An arginine on a β-strand, with a phenylalanine two places along, marks the site considered here on a VOC family protein from Bacteroidota. Its partner is a 92-residue minibinder. Nothing here is measured; all structures and effects on binding are predictions.

Target sequence: MQTNSNKNNTTRFAPMLYLKNVADGIEFYKEAFNAKEIRRFSNDDGSVHVAEMTIENAMFHIHEEGSTTSKLSPATLGGTTTVLGIFVEDPDALMSKAIAAGATEISPMQDFDYGYRQGDIKDPFGHNWTFQKSI

Starting binder sequence: NSEDEQRIKIIAIGDEVVEEEFDTFEEALEAAVEIIQESDAEEIEFNVYHTKGGKTMKFIFYVPMSEVDPDDEDEVRAVVEDNFAFFQAYLQ

Predicted complex (target, then binder):
């Protein structure tokens, strides 16, 4: 019998973003990115330890800071080494929503010779995002 | 029941609110499966509380009913098992 479970047979990336405040992250990404909260795990004191979010079908996690440097947020580290690229149908609209929700524009939305329309923002937690589509 | 035995509570919010308590994840899993199978809601919010050793951890997950066939018990069980595995991984 052939199974057709794309979830089980397809490699996926699920980045883990460290934030100073995960609850604030959930509210920002819902408003800014049309993200959906799939699940969250809360500590005994009620603070949110980790949440799984999706933008359409693209999954990512947001996690409270830990004690080691690999588990610190960009705000604590003073930067980040990654940019998260999101391919969406309407990157202009999504980028505008993100800025209205509190993100900082880093590069304006524009067409590039290599075949993409792209714009860059930094979110309020210091993570870098590129909104893009093929053209 | 020992002092270190776990207790699990589910509050499921859909068209109705269902609240139940259990001694094991296995019992909680069976209840969650039944709740999904019997639901007419568009989405169910599961609030799951795990108490052990005086600490209570809270897990919330959402089941969009457009993404699961409530009449397919194997599919419903797989959804619940995946979410419970996530929760149990973080309890450790």
């Amino acid at each position: 019998m052939q199974t057709n479970s794309n979830k089980n047979n397809t490699t996926r990336f699920a980045p883990m973003l460290y934030l100073k405040n995960v609850a604030d992250g959930i509210e920002f990404y819902k408003e800014a990115f049309n993200a959906k909260e799939i699940r969250r795990f809360s500590n005994d004191d009620g603070s949110v330890h980790v949440a799984e979010m999706t933008i359409e079908n693209a999954m990512f996690h947001i996690h409270e800071e830990g004690s080691t440097t690999s588990k610190l947020s960009p705000a604590t580290l003073g930067g980040t080494t990654t940019v998260l690229g999101i391919f969406v149908e309407d990157p202009d609209a999504l980028m505008s929503k993100a800025i209205a929700a509190g993100a900082t524009e880093i590069s304006p939305m524009q067409d590039f010779d290599y075949g993409y329309r792209q714009g860059d923002i930094k979110d309020p937690f210091g993570h870098n995002w590129t909104f893009q589509k093929s053209i | 029941n020992s002092e270190d035995e776990q207790r699990i509570k589910i509050i499921a919010i859909g068209d109705e609110v269902v609240e139940e308590e259990f001694d094991t994840f296995e019992e909680a899993l069976e209840a969650a499966v039944e709740i999904i199978q019997e639901s007419d809601a568009e989405e169910i919010e599961f609030n799951v509380y795990h108490t052990k050793g005086g600490k209570t951890m809270k897990f919330i997950f959402y089941v969009p009913m457009s993404e699961v066939d409530p009449d397919d018990e194997d599919e419903v069980r797989a959804v619940v098992e995946d979410n419970f595995a996530f929760f149990q991984a973080y309890l450790q």

The binder's fourth strand pairs with the target's Ile38, Arg40 and Ser42 through backbone hydrogen bonds, while its second helix lies over the target's Arg39, Phe41, His49 and Val50. This starting design is the first running best, and edits are carried forward only when they improve on the running best.

The first design, F59Q, alters a binder strand residue that rests against the target's Arg39 and Arg40. Carrying this edit, the binder is predicted to be weaker than the running best. Gln59 only grazes the two arginines, and a flexible, polar amide may be a poor substitute for the ring's packing.

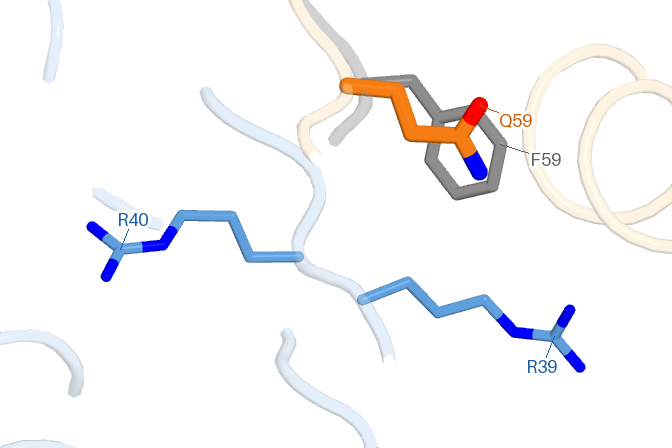
F59Q beside the target's Arg39 and Arg40, with the old side chain gray, the new one orange and target residues blue. Each close-up shows one of several predicted models, with close polar atoms joined by dashes; the text goes by what most predictions agree on, which may be fewer bonds.

On the binder's helix, F86D replaces a ring lying against the target's Arg39 and Val50. The binder is predicted to underperform the running best by a wide margin. Asp86 forms a salt bridge with Arg39, but the binder's Asp82 loses its own. Binder Tyr90 gains a hydrogen bond to target Asn43 while leaving Val50, and binder Met57 leaves target Phe41. Nonpolar packing seems to be sacrificed merely to exchange one salt bridge for another.

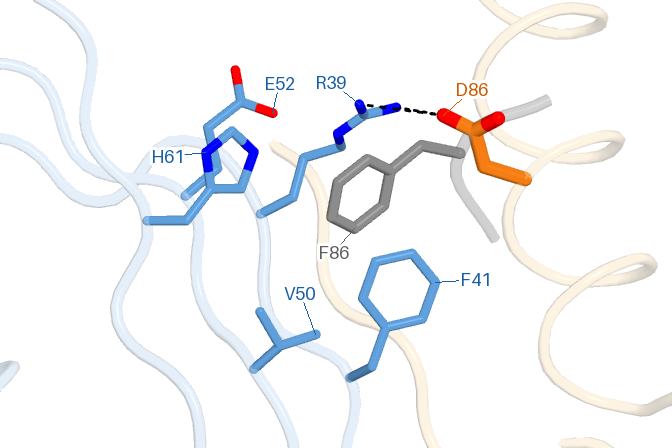
F86D among the target's Arg39, Phe41 and Val50.

M57K changes a binder strand residue that touches the target's Phe41, Asn43 and Asp44. Set against the running best, this variant is modelled as a far weaker binder. Lys57 still meets Phe41 and forms a salt bridge with Asp44, but its Asn43 contact goes, and binder Leu91 parts from Phe41. The ion pair probably cannot repay the cost of placing a charge beside that ring.

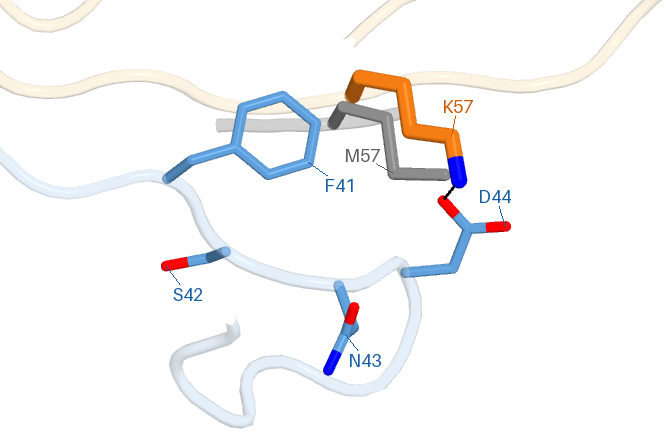
M57K alongside target residues Phe41 to Asp44.

T56N edits a binder residue linked to the target's Asp44 by a backbone hydrogen bond. The predicted effect on binding is negligible. Asn56 keeps the bond, which plausibly depends little on the side chain.

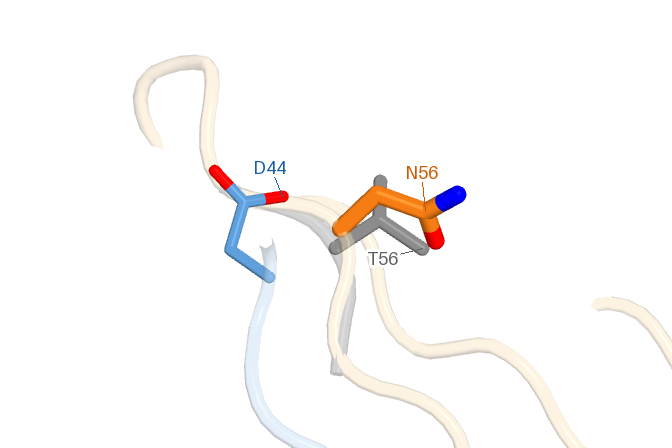
T56N near the target's Asp44.

Y62W enlarges a binder ring that contacts the target's Glu37 and Ile38, at a position whose backbone pairs with Ile38. With this edit, predicted affinity stays about level. Trp62 touches both residues but loses the backbone bond, a loss its broader surface may offset.

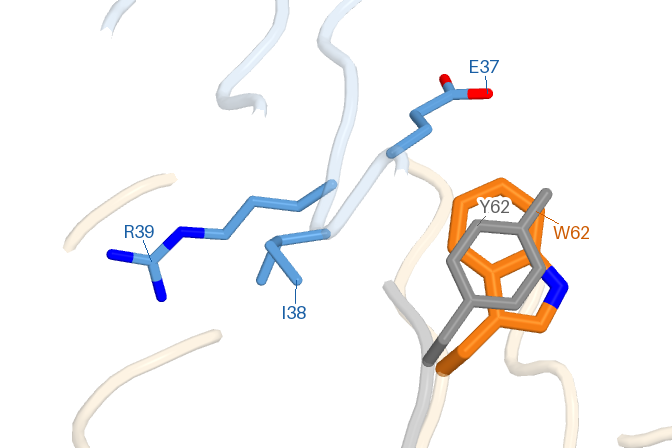
Y62W beside the target's Glu37, Ile38 and Arg39.

F61Y/N83H changes two binder neighbors of the target's Arg39: Phe61 leans on it from the strand, and Asn83 hydrogen-bonds to it from the helix. With both edits, the design is expected to rank above the running best as a binder, and it takes over that role. Tyr61 and His83 make the same kinds of contact as before, so the contacts do not explain the gain, and neither edit can be credited alone.

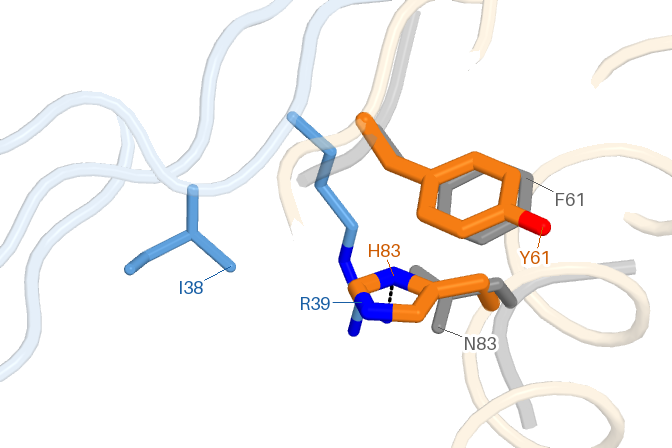
F61Y/N83H with the target's Ile38 and Arg39.

I60T alters a binder residue that both touches the target's Arg40 and pairs with its backbone. Carrying threonine, the binder has about the same computed strength as the running best. Both contacts persist, perhaps because threonine, like isoleucine, is β-branched and suits a strand.

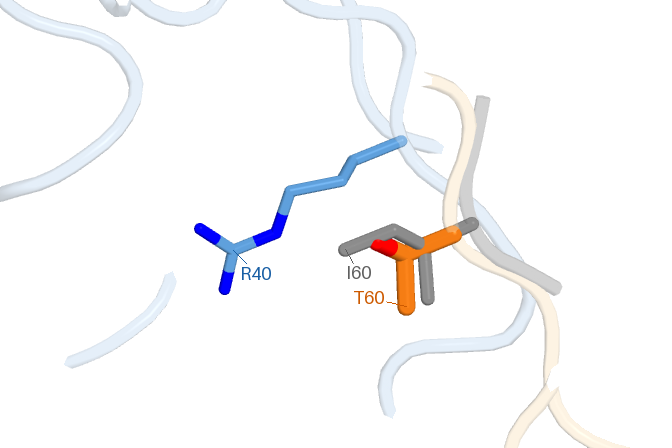
I60T next to the target's Arg40.

K55D/F86I replaces the binder lysine that touches the target's Asp44 and the ring that covers its Arg39 and Val50. The design is computed to fall far short of the running best, and no reliable bound arrangement emerges. Repulsion between the aspartates or loss of the flat ring could be responsible, but the two cannot be separated.

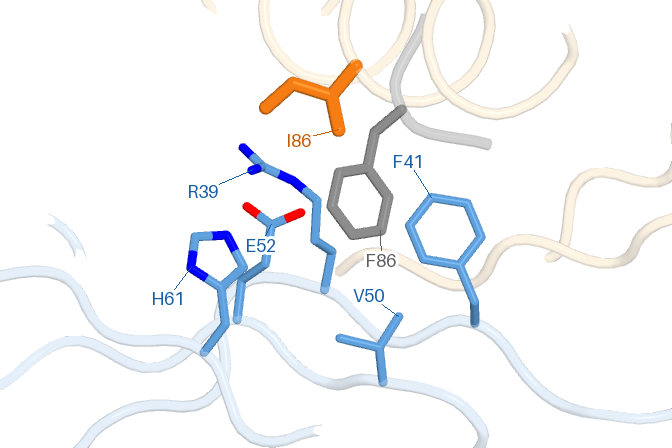
The F86I edit among the target's Arg39, Phe41 and Val50.

F59P returns to the binder ring beside the target's Arg39 and Arg40. Compared with the running best, the variant is expected to bind far more weakly. Its placement on the target is uncertain. Proline lacks an amide hydrogen and restricts the backbone, so it probably distorts the strand between binder Lys58 and Ile60, both of which pair with the target.

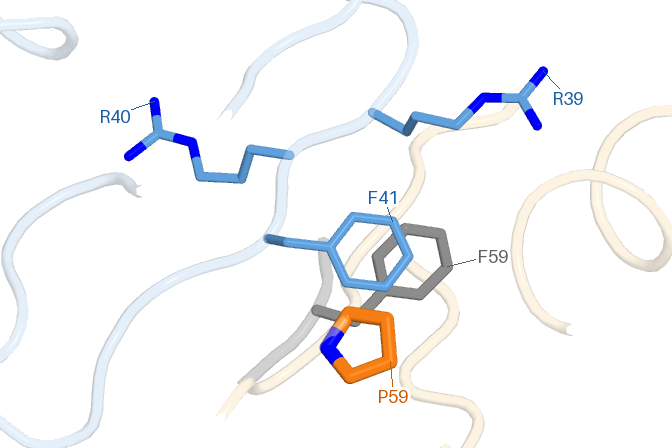
F59P beside the target's Arg39, Arg40 and Phe41.

F86W puts a larger ring where the binder's helix meets the target's Arg39 and Val50. The computed effect on binding is favorable, and this design becomes the running best. Trp86 keeps both contacts and also reaches the target's Arg40 and Phe41, while binder Phe59 eases away from Arg40. The broad indole apparently covers this patch more fully.

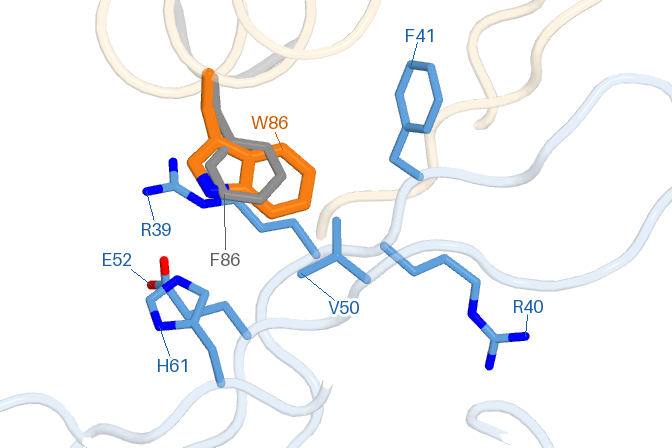
F86W among the target's Arg39, Arg40, Phe41 and Val50.

F59H replaces a binder ring that now only brushes the target's Arg40. After this edit, affinity is predicted to stay roughly where it is. His59 makes slight contact with Arg39 and Arg40, suggesting that neither ring contributes much directly once Trp86 is present.

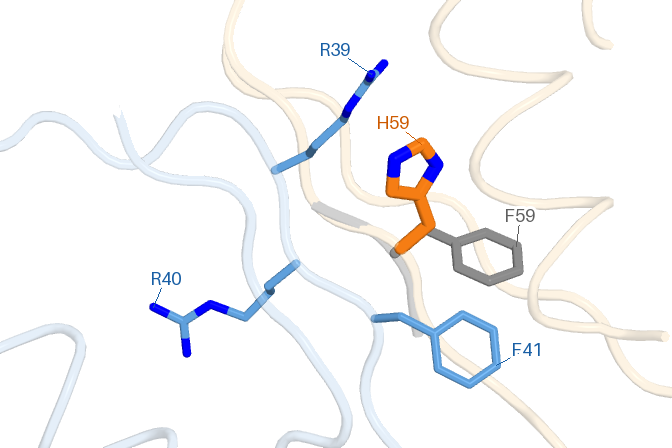
F59H near the target's Arg39, Arg40 and Phe41.

Y90F removes the hydroxyl from a binder helix residue nestled against the target's Phe41, His49 and Val50. The design is expected to rank alongside the running best as a binder. Phe90 retains these contacts, so the ring appears to do the work.

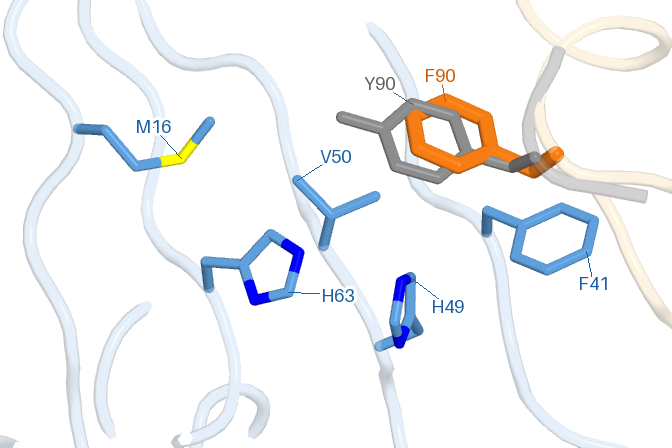
Y90F with the target's Phe41, His49 and Val50.

W86S puts a small polar group in place of the binder indole spanning the target's Arg39, Arg40, Phe41 and Val50. Carrying serine, the binder is predicted to be far weaker than the running best. Ser86 reaches only Arg39, and binder Lys55 loses touch with target Asp44. The likely cause is that much of the patch is left uncovered.

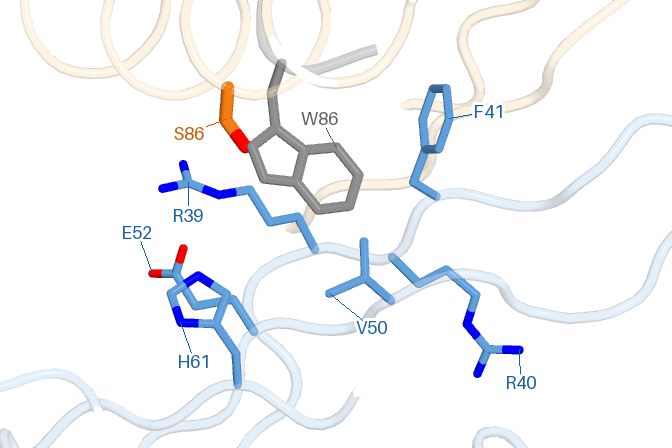
W86S among the target's Arg39, Arg40, Phe41 and Val50.

K55H edits the binder lysine resting against Asp44 in the target's loop. As modelled, the binder performs like the running best. His55 keeps the contact and adds a hydrogen bond to Asp44, which may do little more than replace a bond to water.

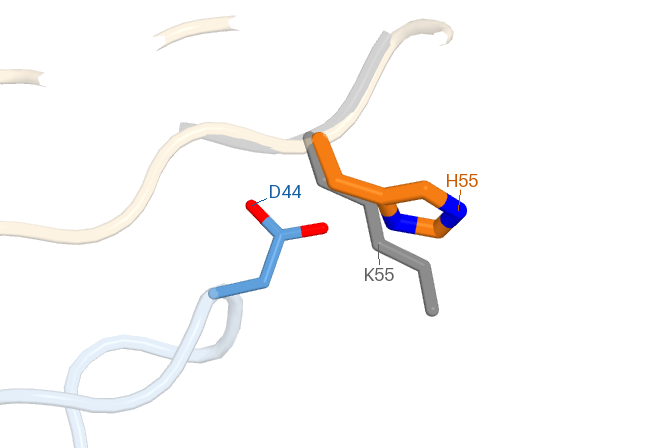
K55H beside the target's Asp44.

F59L substitutes an aliphatic side chain for the binder ring that skims the target's Arg40. Set against the running best, the variant is a stronger predicted binder, and it is carried forward. Leu59 has only glancing contact with Arg39 and Arg40, which does not explain the gain. Leucine may fit the Trp86-bearing binder better than either ring tried here, while remaining nonpolar, unlike glutamine.

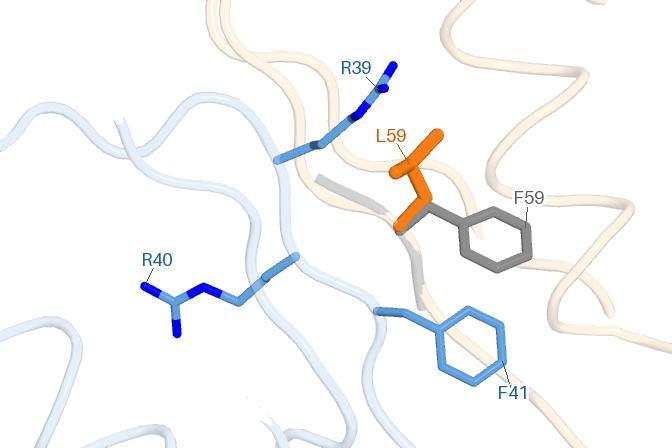
F59L near the target's Arg39, Arg40 and Phe41.

I60V shortens the binder residue that lies against the target's Arg40 and pairs with its backbone. The expected effect on binding is neutral. Valine preserves both interactions, as threonine does, suggesting that strand geometry matters more here than side-chain size.

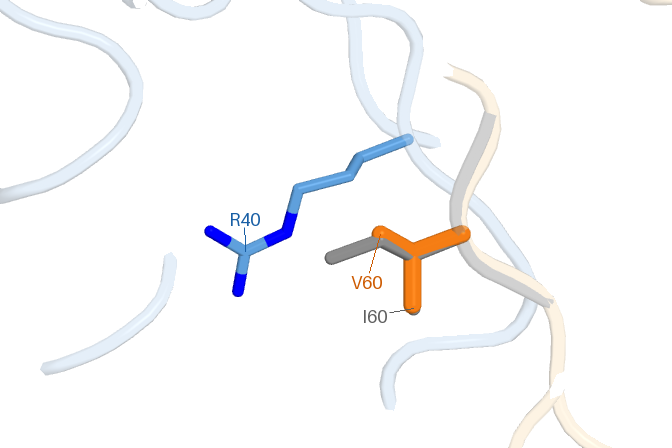
I60V next to the target's Arg40.

The best design overall carries F59L/F61Y/N83H/F86W. It is predicted to bind far better than the start, with a confidently modelled interface.

Final binder sequence: NSEDEQRIKIIAIGDEVVEEEFDTFEEALEAAVEIIQESDAEEIEFNVYHTKGGKTMKLIYYVPMSEVDPDDEDEVRAVVEDHFAWFQAYLQ

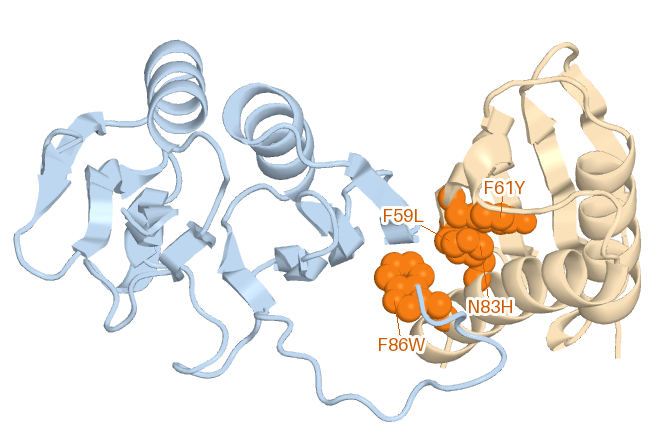
The final complex, with the target pale blue, the binder pale orange and the side chains changed by F59L/F61Y/N83H/F86W as orange spheres.

For this target, the predictions favor a regular binder strand whose positions 58, 60 and 62 pair with the target's Ser42, Arg40 and Ile38. The helix beside it does best with a large aromatic at 86, preferably tryptophan, spanning the target's Arg39 to Phe41 and Val50. Binder Met57, Phe87, Leu91 and either tyrosine or phenylalanine at 90 give the target's Phe41 nonpolar surroundings. The target's Arg39 takes a salt bridge from binder Asp82, along with packing and a hydrogen bond from Tyr61 and His83, which are favored as a pair.

Leucine is the preferred residue among those tried at binder position 59, while 55, 56, 60 and 62 tolerate the single edits made there. The predictions disfavor proline or glutamine at 59, lysine at 57, small polar or acidic residues at 86, and the combination K55D/F86I. In these models, a new salt bridge does not make up for lost packing.